# Minibinder variants against an anti-sigma factor antagonist

Target, an anti-sigma factor antagonist: MSVDRADPDTAVIRVSGDLAYTTASPLHAEIDRALQARPGLLVLDFAGLQFIDSTGLSVIVHAWREGQKSGIVLRLRAVPRFLETILDMTGVTGLLARPVGPGAPVTSEPDGQPTVTA

Starting binder: SLIERRIRRYKRQKYALLQEFFKKHQAMNKIFNKLKRYLARGGGSEEGALSEETREKVLQAFQRFYDERQVLLRKISVLERKIRRLERERRRQ

All structures and binding outcomes described here were computed, not measured.

## R69T

In the starting binder, the first reference, R69 on helix 2 hydrogen-bonded to target S25 and lay against T55. Following R69T, the binder was predicted to bind more weakly, and the reference was kept. The variant could not be placed reliably on the target. Threonine was probably too short to reach the same partners.

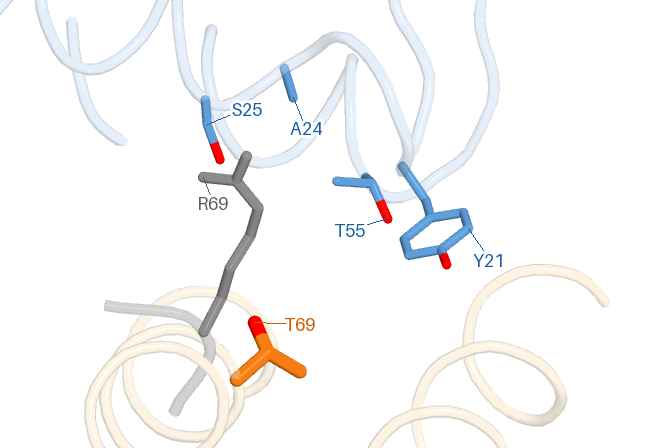
R69T near target Y21, S25 and T55, with the old side chain gray, the new one orange and target residues blue. The close-ups each come from a single predicted structure, whose polar contacts are dashed; only those that persist from model to model count as bonds in the text.

## L35Y/R55L

Binder L35 on helix 1 touched target I86, and binder R55 on helix 2 touched target M89. For predicted binding, L35Y/R55L was harmful, and it was dropped. No dependable binding geometry emerged, and neither mutation could be singled out as the cause.

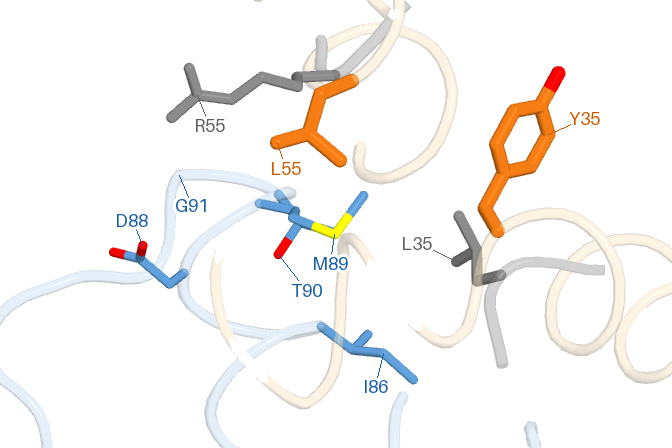
L35Y/R55L overlaid on the reference pose, near target I86, M89 and T90.

## Q63E

Binder Q63 on helix 2 rested against target R65. In the Q63E variant, modelled binding was about the same, and the reference stood. The glutamate touched target V61 and R65 but formed no salt bridge, which may explain why the complementary charge brought no clear gain.

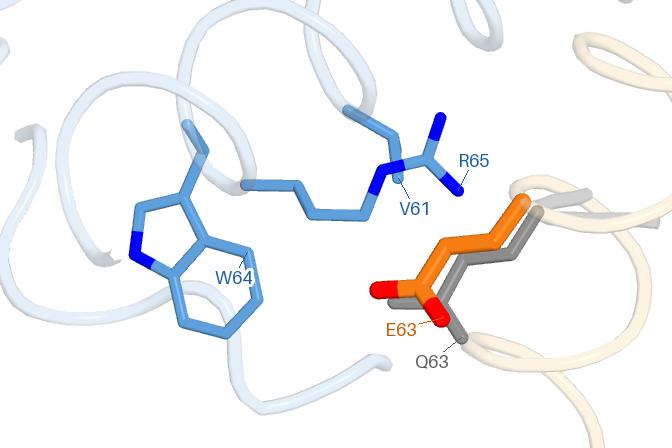
Q63E beside target V61, W64 and R65.

## F22L/Y38R

On binder helix 1, F22 contacted target Y21 and Y38 contacted target M89. Following F22L/Y38R, the binder was expected to bind about as strongly as before, and the pair was not retained. L22 had no stable target contact and R38 only grazed M89, suggesting that neither ring was essential. New contacts elsewhere, including binder L35 with target M89, may have compensated.

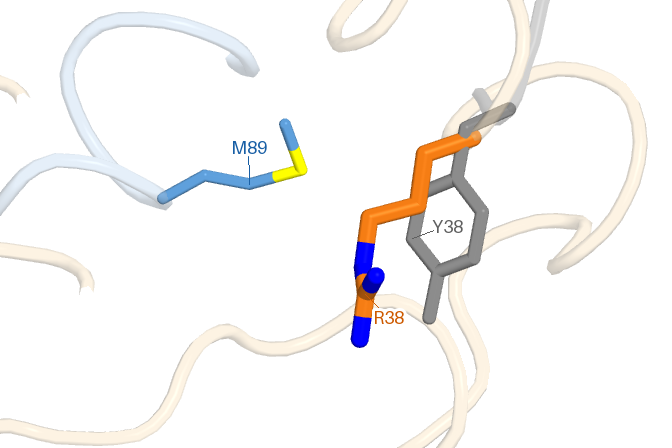
Y38R beside target M89.

## F62H

Binder F62 on helix 2 sat against the target helix at S54, L57 and S58. F62H was harmful to computed binding and was discarded. The model gave no trustworthy placement, but a smaller, polar ring plausibly suited the surface around L57 less well.

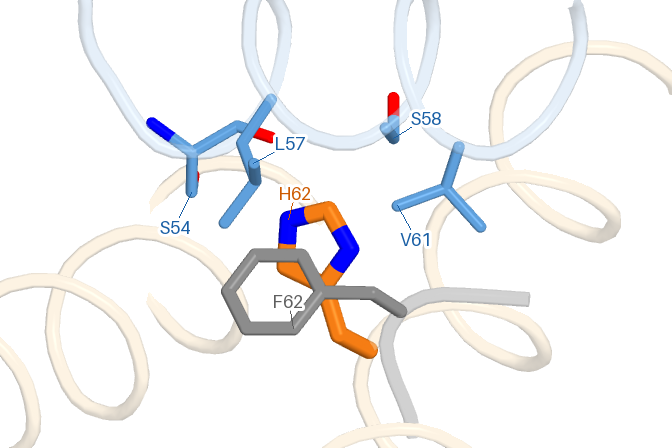
F62H overlaid on the reference pose, near target S54, L57 and S58.

## F22V

This mutation put valine in place of the binder ring that touched target Y21. With F22V, predicted binding diminished, and the reference was unchanged. The variant's position on the target was uncertain. Leucine had lost the Y21 contact without penalty in F22L/Y38R, so valine's poorer fit in helices was a likelier cause than the missing ring.

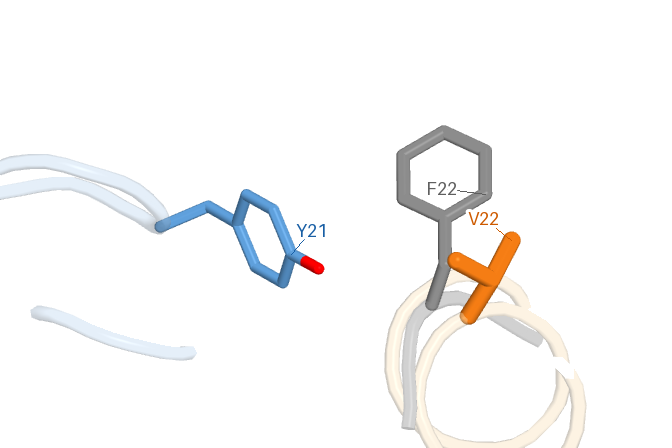
F22V beside target Y21.

## F65Y

Binder F65 on helix 2 lay across target T55 and S58. Following F65Y, the binder was predicted to bind far more strongly, and it became the reference. Tyrosine kept both contacts and added a hydrogen bond to T55, so a ring with a hydroxyl apparently suited this polar patch. Binder R69 and Q70 also gained hydrogen bonds, to the target's Y21 backbone and H28 respectively, while binder D67 lost its salt bridge to target R65.

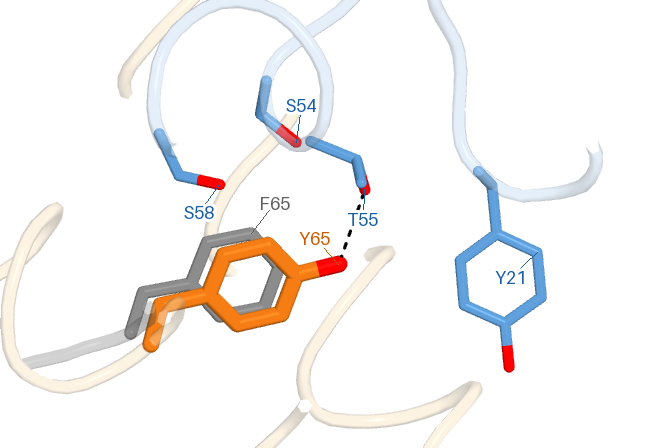
F65Y among target Y21, S54, T55 and S58.

## R55K

Binder R55 now leaned on target M89 and T90. For modelled binding, R55K was detrimental, so arginine stayed. Lysine kept the charge and both partners, and the local contacts did not explain the result. Farther along the helix, binder Q70 lost its hold on target H28.

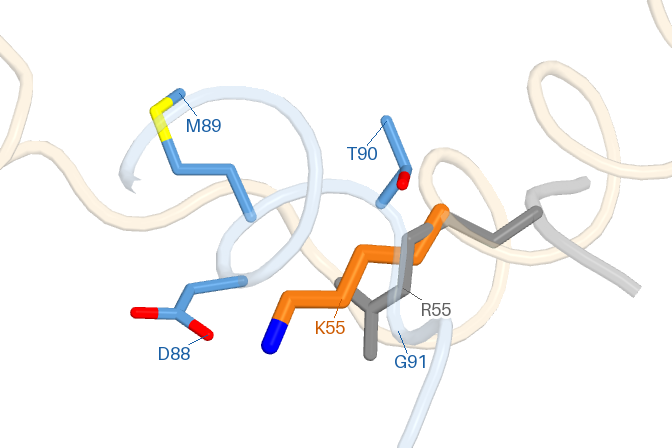
R55K near target D88, M89, T90 and G91.

## N29E/Q63L

Binder N29 on helix 1 hydrogen-bonded to the backbone and side chain of target S54. Binder Q63 touched target R65 and, in this reference, hydrogen-bonded to H62. In the N29E/Q63L variant, predicted binding was enhanced, and both mutations were carried forward.

E29 kept the S54 bonds and also pressed against target D53, despite their like charges. L63 gave target V61 and R65 a nonpolar partner, and the salt bridge from binder D67 returned. This variant alone could not divide the credit between the mutations.

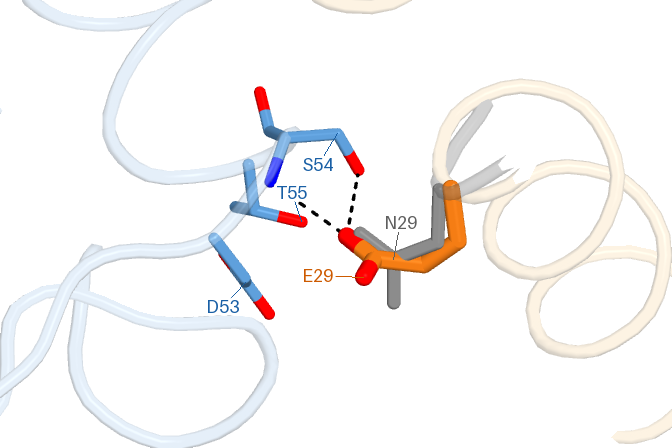
N29E beside target D53, S54 and T55.

## L39A

Binder L39 on helix 1 contacted target F82, T85, I86 and M89. Following L39A, the binder was expected to bind more strongly, and it became the reference. Alanine touched only T85, so added contact did not explain the gain. Leucine may have crowded this target helix, and a small, helix-favoring residue may have let the surfaces settle together.

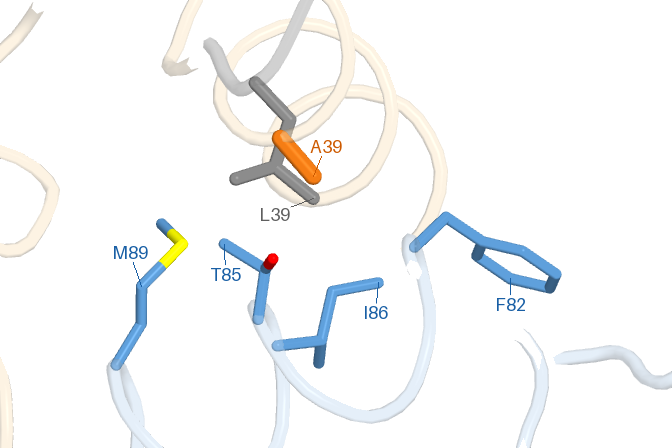
L39A facing target F82, T85, I86 and M89.

## L35F/Q70R

Binder L35 touched target I86, while binder Q70 lay against target H28 and hydrogen-bonded to it. For computed binding, L35F/Q70R was harmful, and the reference held. F35 reached target I86, M89 and T90, but L50 in the binder loop lost contact with M89. R70 touched H28 without the hydrogen bond and brought positive charge near target R65. Either crowding or repulsion could have been responsible.

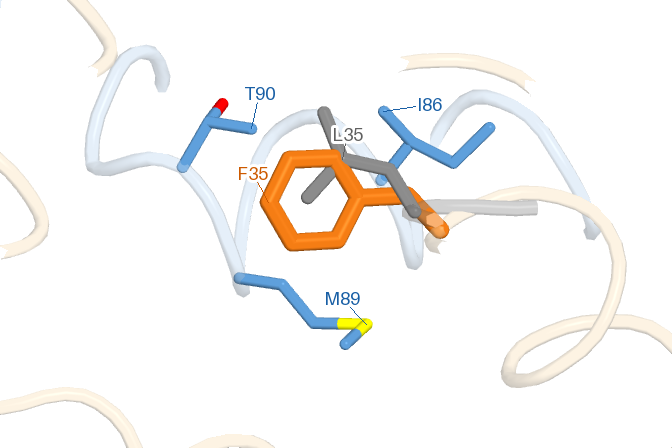
L35F near target I86, M89 and T90.

## F21A/M28Q

On binder helix 1, F21 rested on target Y21, and M28 only brushed target S54. With F21A/M28Q, modelled binding improved, making this variant the reference. A21 scarcely reached Y21, but the backbone of binder F22 now hydrogen-bonded to that tyrosine. Q28 settled against S54, while binder R69 lost its bond to target S25. Extra room around Y21 or a polar neighbor for S54 could have helped, though the mutations were not tested separately.

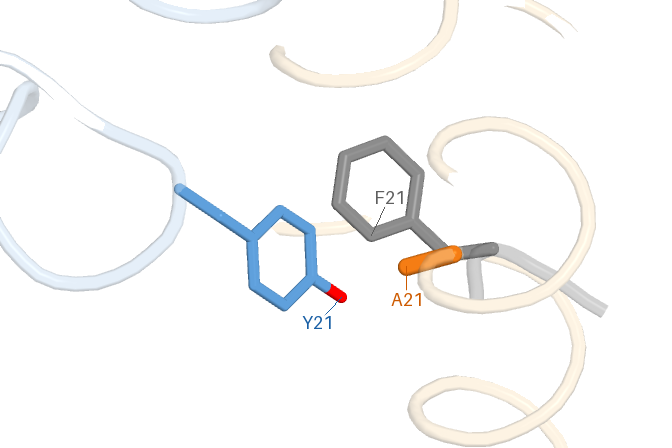
Binder F21A beside target Y21.

## L35F/L63V

Binder L35 contacted target I86, and binder L63 spanned target V61 and R65. Following L35F/L63V, the binder was predicted to bind more weakly, and both leucines stayed. F35 again extended to target M89 and T90 as binder L50 lost M89. The shorter V63 no longer reached V61, and binder Y66 lost its hydrogen bond to target H62. The repeated L50 change suggested crowding by phenylalanine, but L35F was never tested alone.

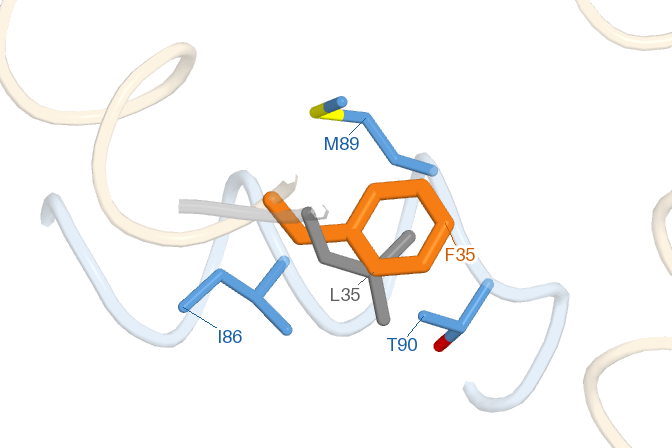
L35F facing target I86, M89 and T90.

## F32H

Binder F32 on helix 1 touched target D53, S54, L57 and I86, bridging two target helices. F32H was unfavorable for predicted binding and was not kept. Histidine held on to the polar D53 and S54 but lost L57 and I86, which suggested that this position needed a hydrophobic side chain able to reach them.

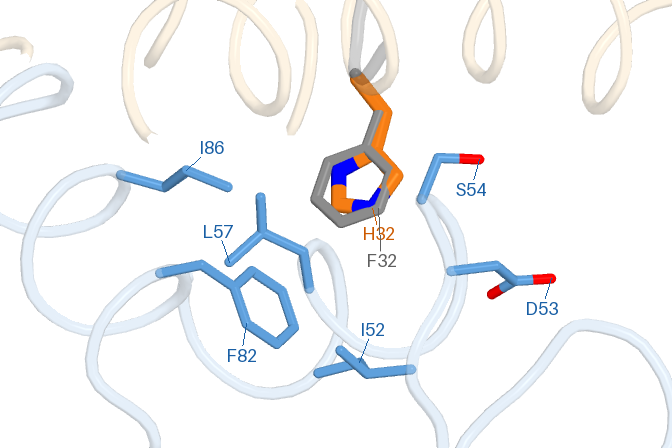
F32H among target D53, S54, L57 and I86.

## L59F/L63V

On binder helix 2, L59 now lay against target W64, and L63 against target V61 and R65. In the L59F/L63V variant, computed binding was greatly diminished, and the reference remained. F59 touched target V61, W64 and V92, whereas V63 made only marginal contact with V61 and R65. An oversized ring, weaker packing at binder position 63, or both may have caused the loss.

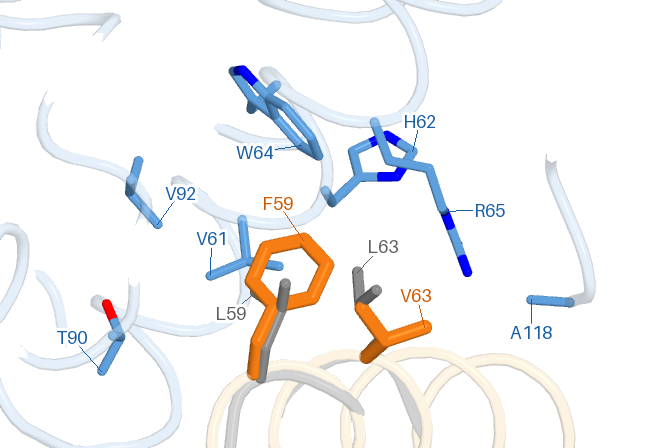
L59F/L63V near target V61, W64, R65 and V92.

## Q28L/V58W

Binder Q28 sat against target S54, and binder V58 on helix 2 just skimmed target T90. Following Q28L/V58W, the binder was expected to bind far more weakly, and the pair was rejected. L28 hardly met S54, and W58 found no consistent target partner. Binder F22 lost its backbone bond to target Y21, and binder R55 and F62 lost contact with target T90 and S54, respectively. The bulky tryptophan may have shifted the binder, but losing glutamine could also have mattered.

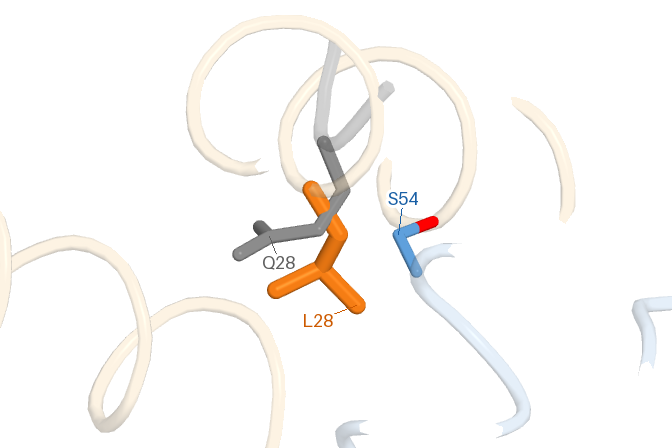
Q28L beside target S54.

## E29N

Binder E29 hydrogen-bonded to target S54 while sitting against the like-charged D53, and this mutation restored the starting asparagine. For predicted binding, E29N was very harmful, so glutamate stayed. N29 kept the S54 bonds but lost the D53 contact. Binder L35, R55 and L59 also lost contact with target I86, T90 and W64, respectively. This single mutation supported a role for E29 itself, whose longer side chain perhaps reached S54 while leaving the rest of the interface better seated.

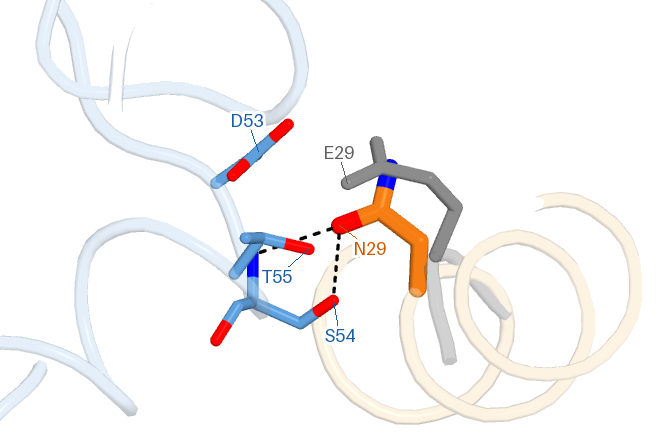
E29N beside target D53, S54 and T55.

## The best design and the target's preferences

The best design carried F21A/M28Q/N29E/L39A/Q63L/F65Y. Its complex was modelled with confidence, and its predicted binding was far better than that of the starting binder.

Final binder: SLIERRIRRYKRQKYALLQEAFKKHQAQEKIFNKLKRYAARGGGSEEGALSEETREKVLQAFLRYYDERQVLLRKISVLERKIRRLERERRRQ

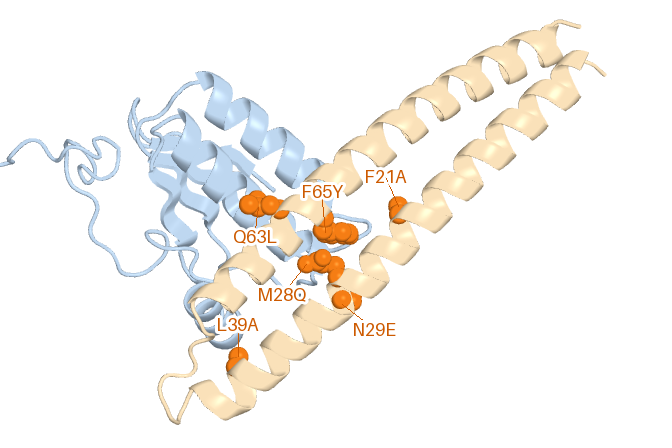
The whole final complex, with the target pale blue, the binder pale orange and side chains that differ from the start as orange spheres.

On binder helix 1, the predictions favored glutamate at 29 bonding to target S54, despite the nearby D53, and phenylalanine at 32 reaching target L57 and I86. Alanine was preferred to leucine at 39, opposite target T85. Binder A21 and Q28 were favored as a pair.

On helix 2, they favored a nonpolar ring at 62 against target L57, tyrosine at 65 bonding to target T55, and arginines at 55 and 69. The best design also kept leucines at 59 and 63 against target V61, W64 and R65. Binder Y66 bonded to target H28 and H62, and binder D67 paired with target R65, though neither position was varied.

The predictions argued against histidine at binder position 32 or 62, valine at 22, asparagine at 29, lysine at 55 and threonine at 69. Aromatic residues at 35, 58 or 59 and valine at 63 also fared poorly, but were tried only in double mutants. Overall, the models favored hydrogen bonds around target S54 and T55, together with hydrophobic side chains sized to fit, since touching more of the target did not reliably help.